Edits to a minibinder against an Arachnia TY-Chap N-terminal domain-containing protein

The target was a TY-Chap N-terminal domain-containing protein from Arachnia.

Target sequence: MMWDEFEKRLFSTVMAFPSHTILIVGVPDQAGKAGTPFVQFGGIYAFGHNTTMTAELSMLNAGNQRVVFTDAQQAEFRELGFAPDEDGFTWKQELPWPTPSVIIRNVVRACVIRLRDIGGVDSPKRLVYKAWSYPDYRDEIPEEERSVGTDELDLPTLGLQREHT

Starting binder sequence: SIKPGYQAVRISKNDKKKLETLRDFLQDVAKDEDGEYTPPDVEIYDVSESMIEVEVPEELAEELLERLNQ

Every structure and every effect on binding reported here came from computation, not experiment.

Mutant 1. Asp15Arg and Arg23Ser were made in the starting binder, the first running best. Loop residue Asp15 had no stable target contact, while Arg23, in the first helix, lay against target Trp97. The variant looked, in the prediction, like a far worse binder, and both edits were dropped. Arg15 formed no stable contact and Ser23 still touched Trp97, so the contacts did not explain the loss.

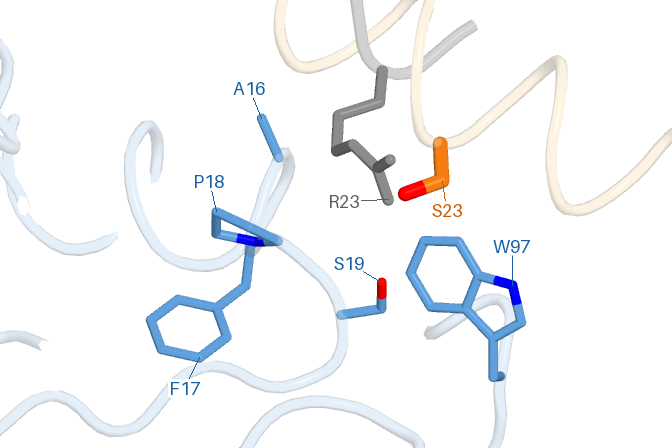
Arg23Ser, with the old side chain in gray, the new one in orange, and target residues Ala16 to Ser19 and Trp97 in blue. Only one of the repeated predictions is pictured each time, with dashes for its possible hydrogen bonds; the discussion ignores those that don't recur across predictions.

Mutant 2. Tyr37Glu replaced a loop residue that rested against target Lys8, Arg9 and Thr157 and hydrogen-bonded to target Ser12. The predicted consequence was weakened binding, and the edit was discarded. Glu37 made only a backbone hydrogen bond to Arg9. A negative charge near two basic residues apparently did not make up for the ring's packing and the bond to Ser12.

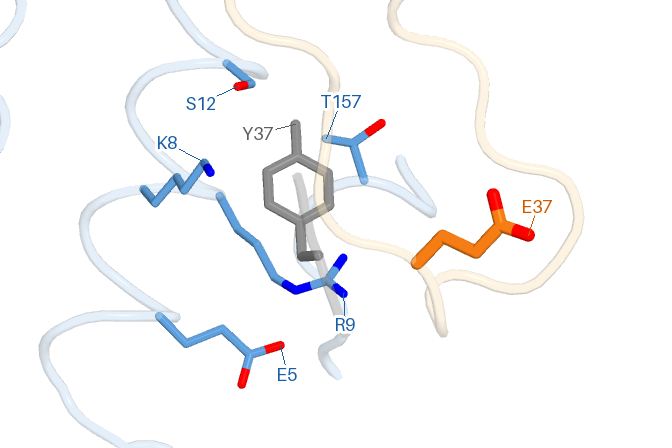
Tyr37Glu with target Glu5, Lys8, Arg9, Ser12 and Thr157.

Mutant 3. Leu19His altered a first-helix residue that sat against target Trp97 and Pro98. The variant showed essentially unchanged predicted binding and was not kept. His19 still touched Pro98 and made a backbone hydrogen bond to Trp97, while binder Leu22 also reached Pro98. Histidine, close to leucine in size, probably covered this patch comparably.

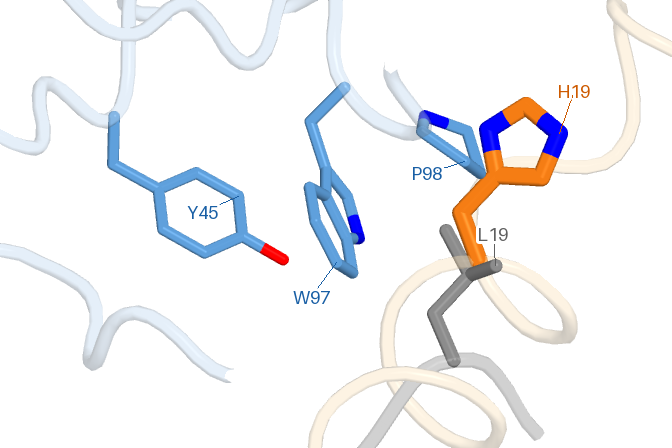
Leu19His with target Tyr45, Trp97 and Pro98.

Mutant 4. Arg23Val, Tyr37Trp and Glu43Tyr were combined. Arg23 had touched target Trp97, and Tyr37 the patch around target Arg9. Glu43, in the second strand, had a hydrogen bond to target Ser101 and a salt bridge to target Arg105. Once these edits were made, the binder was expected to grip far more loosely than the running best, and they were dropped. It could not be placed reliably on the target. Tyrosine cannot form the salt bridge, which may have contributed.

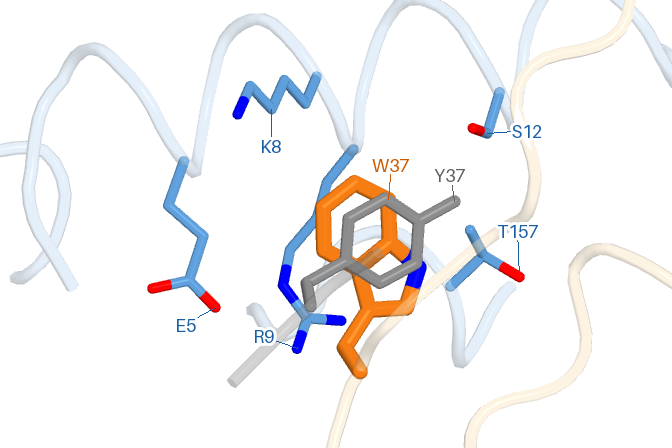
Tyr37Trp with target Glu5, Lys8, Arg9, Ser12 and Thr157.

Mutant 5. Lys16Pro and Thr21Ile both lay in the first helix. Lys16 had grazed target Tyr45, Ala46, Gly48 and His49, and Thr21 had no regular partner on the target. With this pair, the modelled binder ended up binding about as well as before, and neither edit was retained. Neither new residue held a target contact, suggesting that little had been lost or added.

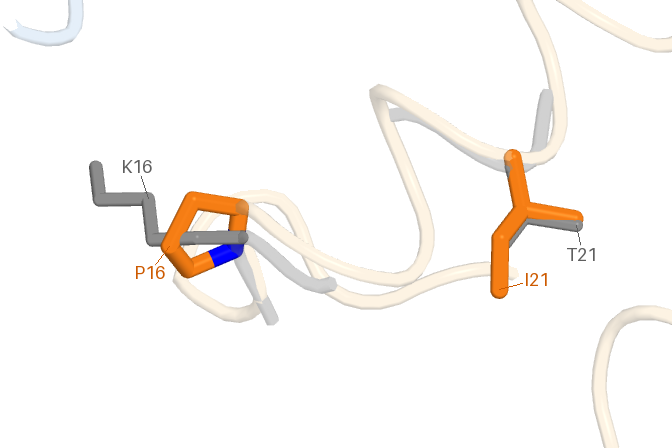
Lys16Pro and Thr21Ile, with the old binder overlaid on the new pose and no target residue near enough to draw.

Mutant 6. Arg23Phe was paired with Ile44Thr. Arg23 had leaned on target Trp97. Ile44, in the second strand, had nestled against target Met15 and Pro100 while its backbone hydrogen-bonded to target Ser101. Computationally, the variant looked like a much worse binder than the running best and was set aside. It docked differently, with Phe23 against target His20, Phe47 and Pro135, and Thr44 just reaching target Tyr137. A smaller, polar residue at 44 and a new aromatic surface at 23 may together have favored the move.

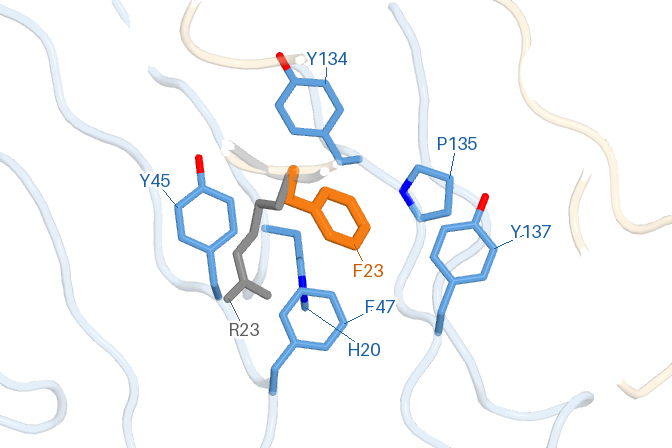
Arg23Phe with target residues including His20, Phe47 and Pro135, the old binder overlaid on the new pose.

Mutant 7. Leu19Tyr and Ile44Leu changed two hydrophobic contacts, the first with target Trp97 and Pro98, the second with target Met15 and Pro100. The computed consequence was weakened binding, and the pair was dropped. Tyr19 kept only Pro98. Leu44 kept Pro100 and the backbone bonds to target Ser101 but lost Met15. Side-chain shape therefore seemed to matter, although either edit could have been responsible.

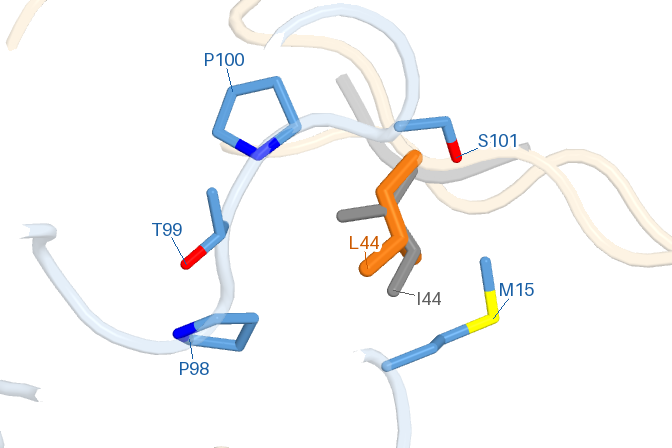
Ile44Leu with target Met15 and Pro98 to Ser101.

Mutant 8. Ile52Lys replaced a third-strand residue that rested on target Pro98. The variant showed greatly reduced predicted binding and was discarded. Lys52 still touched Pro98 and hydrogen-bonded to its backbone, but the binder shifted and its Asp46 left target Pro100. A long, charged side chain probably suited this proline-rich loop less well than a compact hydrophobic one.

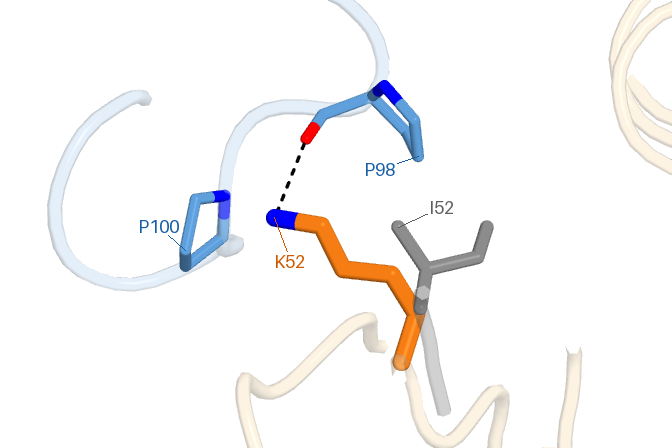
Ile52Lys with target Pro98 and Pro100.

Mutant 9. Ile44Tyr changed only the strand residue lying against target Met15 and Pro100. Once it was made, the binder was predicted to grip more loosely than the running best, so isoleucine stayed. Tyr44 kept the backbone bonds to target Ser101, hydrogen-bonded to the Met15 backbone and touched target Met15, Trp97, Pro98 and Thr99, but no longer Pro100. Elsewhere, binder Lys16 and Glu36 gained contacts with target Gly48 and Asp154, respectively, and binder Arg23 came close to target Arg138. The loss of Pro100 and repulsion between the arginines may have outweighed the added contacts.

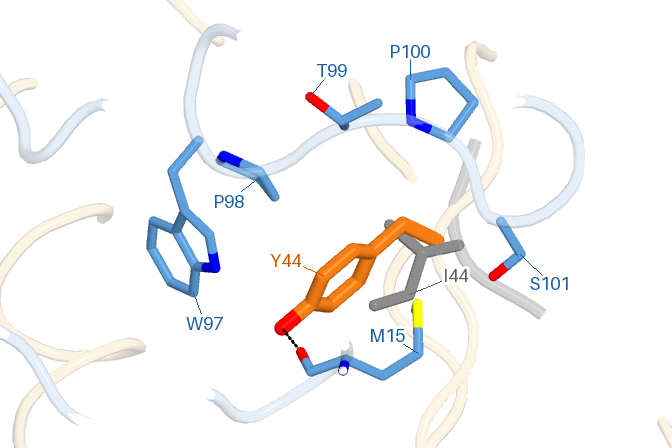
Ile44Tyr with target Met15 and Trp97 to Ser101.

Mutant 10. Lys17Arg exchanged one basic residue for another at a first-helix position with no lasting target contact. With this edit, the binder ended up binding better in the prediction and became the running best. Arg17 had no lasting contact either, so direct contacts at this position did not account for the gain.

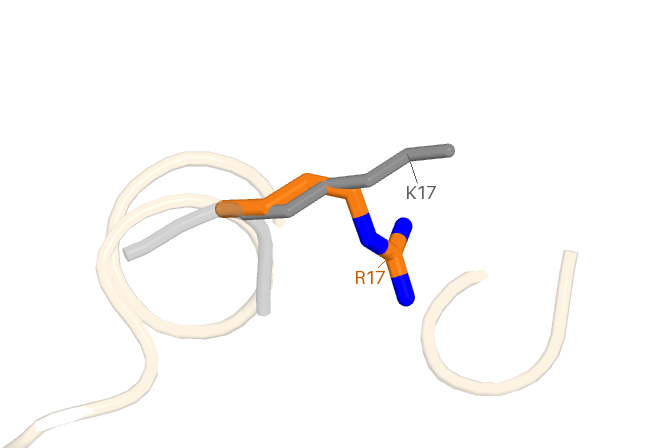
Lys17Arg, with the old binder overlaid on the new pose and no target residue within drawing range.

Mutant 11. Leu19Ala, Leu22Lys and Ile44Val altered three residues that all contacted target Trp97 in the running best, Leu19 through a backbone hydrogen bond. Leu19 also touched target Pro98, and Ile44 target Met15, Pro100 and Ser101. The modelled variant looked like a far worse binder and was dropped. No dependable binding arrangement emerged. Shortening two hydrophobic side chains and charging a third probably removed too much nonpolar surface.

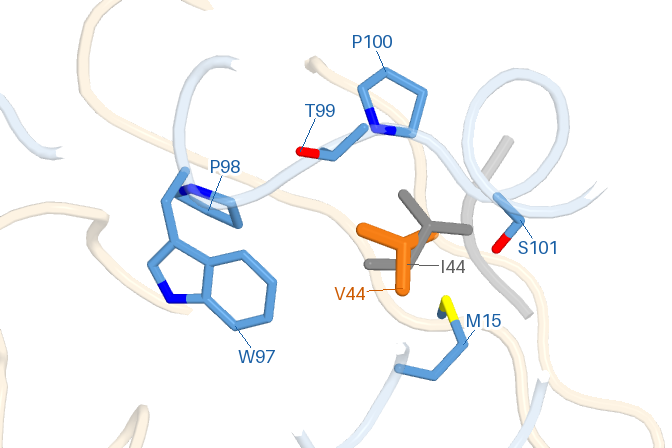
Ile44Val with target Met15 and Trp97 to Ser101.

Mutant 12. Leu19Val and Ile52Leu changed two residues that met target Pro98, with Leu19 also bonded to target Trp97. The predicted consequence was greatly weakened binding, and neither edit was kept. Val19 stayed on Pro98, joined by binder Leu22, but lost the Trp97 bond. Leu52 left Pro98 and only brushed target Pro100. Both edits preserved hydrophobic character, so length or branching probably mattered at one or both positions.

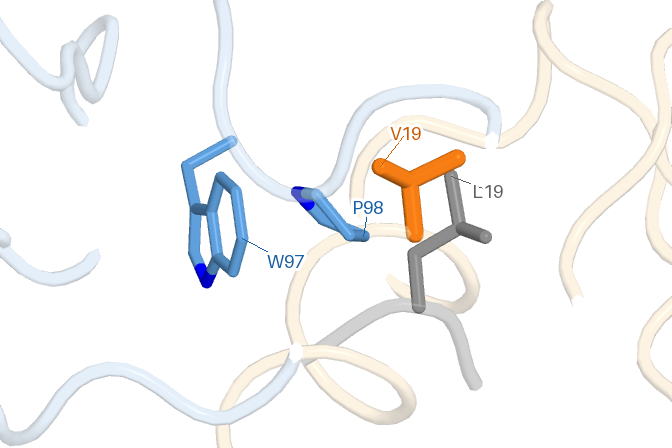
Leu19Val with target Trp97 and Pro98.

Mutant 13. Asp41Lys and Glu43His removed two negative charges. Loop residue Asp41 had no persistent contact, whereas Glu43 engaged target Ser101 and Arg105. The variant showed sharply reduced computed binding and was discarded. The binder took up another pose, with Lys41 unengaged and His43 grazing target Asp151. Loss of the salt bridge and a more positive segment near Arg105 plausibly disfavored the original arrangement.

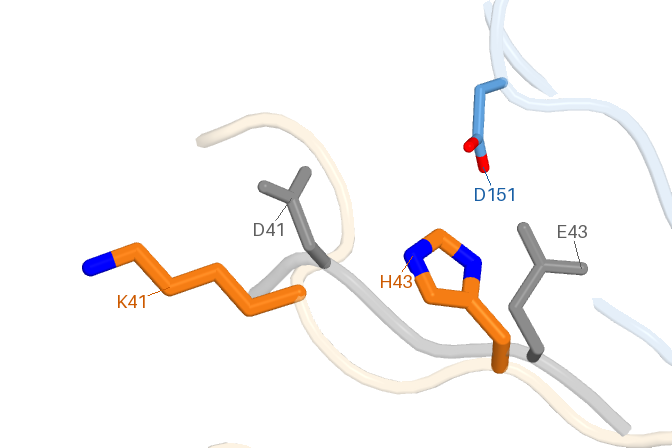
Glu43His and Asp41Lys with target Asp151, the old binder overlaid on the new pose.

Mutant 14. Pro39Leu, Pro40Glu and Glu66Arg were combined. In the binder loop, Pro39 had touched target Ser12 and Thr13, and Pro40 had just reached Ser12. Glu66, in the second helix, had no stable target contact. Once these edits were made, the binder was expected to grip more tightly, and it became the running best. In a shifted pose, Leu39 lay on Ser12 and Glu40 against target Lys8 and Phe11, while Arg66 remained unengaged. Binder Gln27 gained packing and a hydrogen bond with target Ala16, and binder Glu43 traded its hydrogen bond to target Ser101 for packing. Removing two rigid prolines may have let the loop settle along the target helix, but no edit was tested alone.

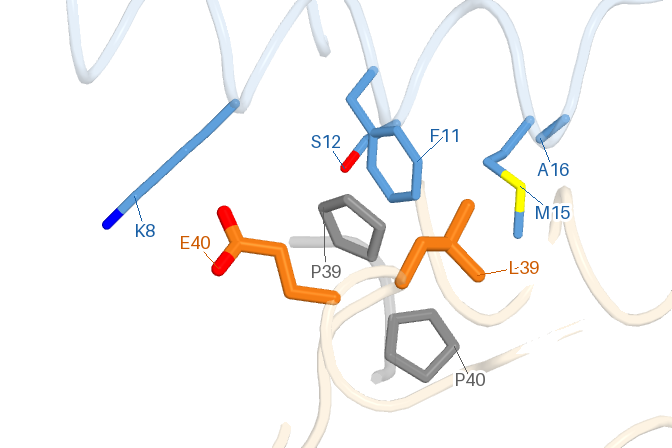
Pro39Leu and Pro40Glu with target Lys8, Phe11, Ser12, Met15 and Ala16, the old binder overlaid on the new pose.

Mutant 15. Lys16Thr, Leu19Asp and Glu40Tyr were made together. Lys16 had brushed target His49, Leu19 had covered target Trp97 and Pro98, and Glu40 had met target Lys8 and Phe11. With this set, the modelled binder ended up binding far worse, and all three were dropped. Thr16 still brushed His49, Asp19 hydrogen-bonded to Trp97 without the former packing, and Tyr40 held no contact. The binder shifted, its Val42 leaving target Met15 and its Ile44 leaving target Pro100, although Glu43 regained its bond to target Ser101. Placing a charge on a nonpolar patch and removing one beside Lys8 could both have contributed.

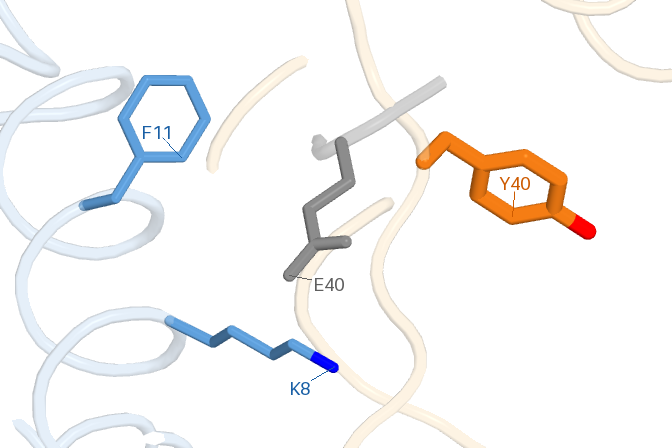
Glu40Tyr with target Lys8 and Phe11.

Mutant 16. Lys16Pro was paired with Leu22Phe in the first helix. Lys16 had lightly touched target His49, and Leu22 had rested on target Trp97 and Pro98. The variant looked like a better binder in the prediction and became the running best. Pro16 grazed target Gly48 and His49, and Phe22 lay on Pro98 alone. Binder Val42 gained a backbone hydrogen bond to target Ser101, which Glu43 no longer touched, and binder Asp46 reached target Pro100. Aromatic rings often stack well on proline, and Lys16Pro had brought no gain in mutant 5. This hinted at a role for Phe22, but the differing backgrounds left the credit unresolved.

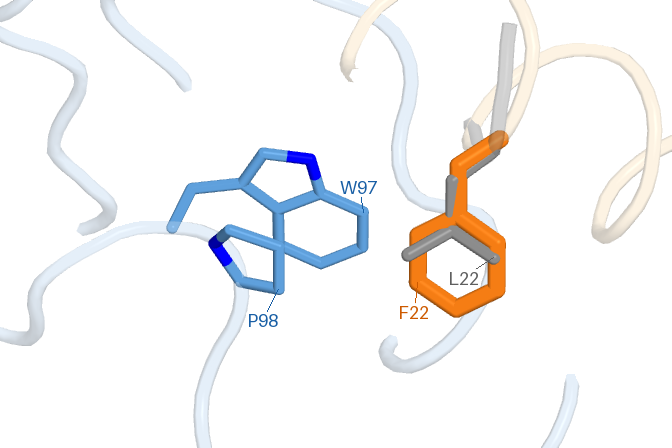
Leu22Phe with target Trp97 and Pro98.

Mutant 17. Tyr45Phe removed the hydroxyl from a second-strand binder residue that had no sustained target contact. The predicted consequence was preserved binding, and tyrosine was retained. Phe45 did not engage the target either, suggesting that the hydroxyl mattered little to the interface.

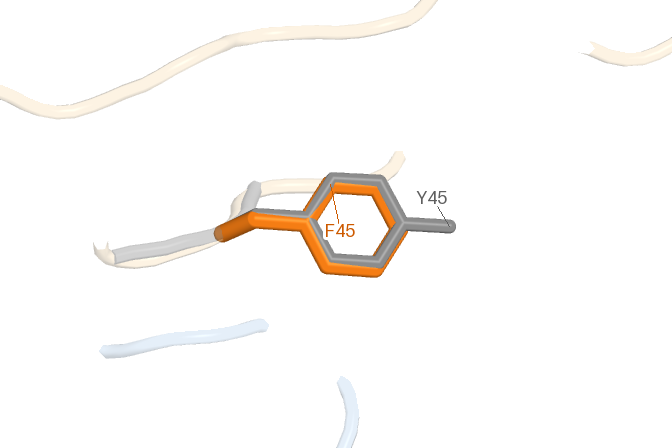
Binder Tyr45Phe, with no target residue near enough to draw.

Mutant 18. Leu26Arg and Asp46Asn changed a first-helix contact with target Ala16 and a second-strand contact with target Pro100, respectively. The variant showed reduced predicted binding and was not kept. Arg26 lay against target Met15 and hydrogen-bonded to its backbone, while Asn46 lost contact. Binder Leu39 reached Met15, and binder Val47 reached target Thr99 and Pro100. However, binder Leu19 and Phe22 both left target Pro98, and binder Arg23 lost a hydrogen bond to the backbone of target Phe17. These losses probably outweighed the gains.

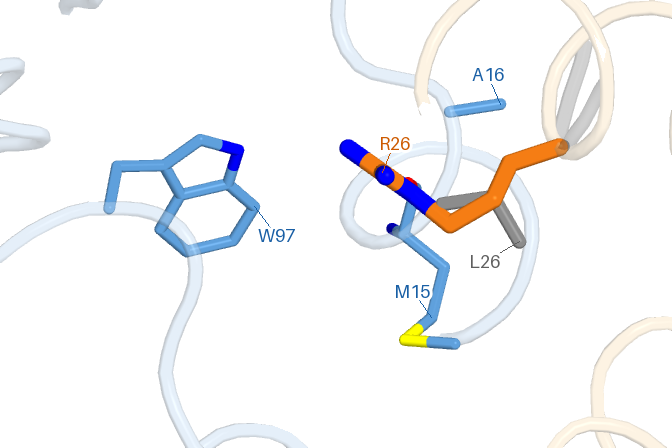
Leu26Arg with target Met15, Ala16 and Trp97.

Mutant 19. Gln27Phe was combined with Ile44Met. Gln27, in the first helix, had touched target Ala16 and hydrogen-bonded to its backbone, and Ile44 had spanned target Met15 and Pro100. Once both edits were made, the binder was predicted to grip far more loosely than the running best, and they were dropped. Phe27 scarcely reached Ala16. Met44 kept Met15 and the backbone bonds but leaned on target Ser101 instead of Pro100. Binder Phe22 left target Pro98, and binder Val42 lost its Ser101 bond as Glu43 gained one. The missing side-chain hydrogen bond at 27 and the altered shape at 44 were both plausible causes.

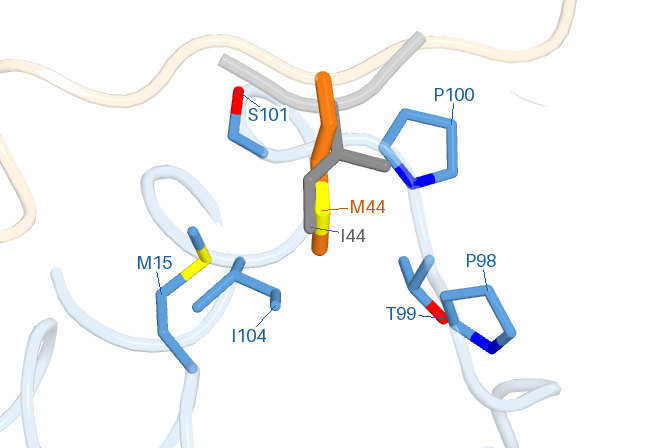
Ile44Met with target Met15, Pro98 to Ser101, and Ile104.

The best design overall was mutant 16, which carried Lys16Pro, Lys17Arg, Leu22Phe, Pro39Leu, Pro40Glu and Glu66Arg. It was predicted to bind far better than the starting binder, with a confidently modelled interface.

Final binder sequence: SIKPGYQAVRISKNDPRKLETFRDFLQDVAKDEDGEYTLEDVEIYDVSESMIEVEVPEELAEELLRRLNQ

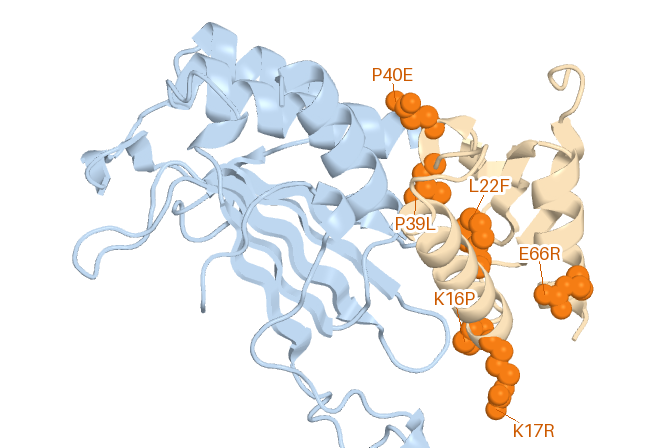
The whole final complex, with the target in pale blue, the binder in pale orange and the side chains that differ from the start as orange spheres.

The predictions favored closely fitted nonpolar side chains around the target's Trp97 to Pro100 loop. Binder Leu19, Phe22 and Ile52 gathered on target Pro98, with histidine tolerated at 19. Binder Ile44 met target Met15 and Pro100, supported by Val42 and Asp46, and its backbone paired with target Ser101. Around this core, the favored design had polar side chains with specific partners: binder Arg23 and Gln27 bonded to the backbone of target Phe17 and Ala16, and binder Glu33 and Glu43 formed salt bridges with target Arg9 and Arg105. Binder Leu26, Leu39 and Glu40 lay along the target helix spanning Lys8 to Ala16. Arginine was preferred to lysine at binder position 17, for no evident reason.

The predictions disfavored lysine at binder position 52, tyrosine at 44 and, in the starting design, glutamate at 37. With less certainty, because the edits came in combination, they also disfavored every other replacement tried for Ile44, small or acidic residues at 19, and the loss of Arg23, Gln27 or Glu43. New hydrogen bonds generally did not improve predicted binding when they came at the cost of packing against target Pro98 or Pro100.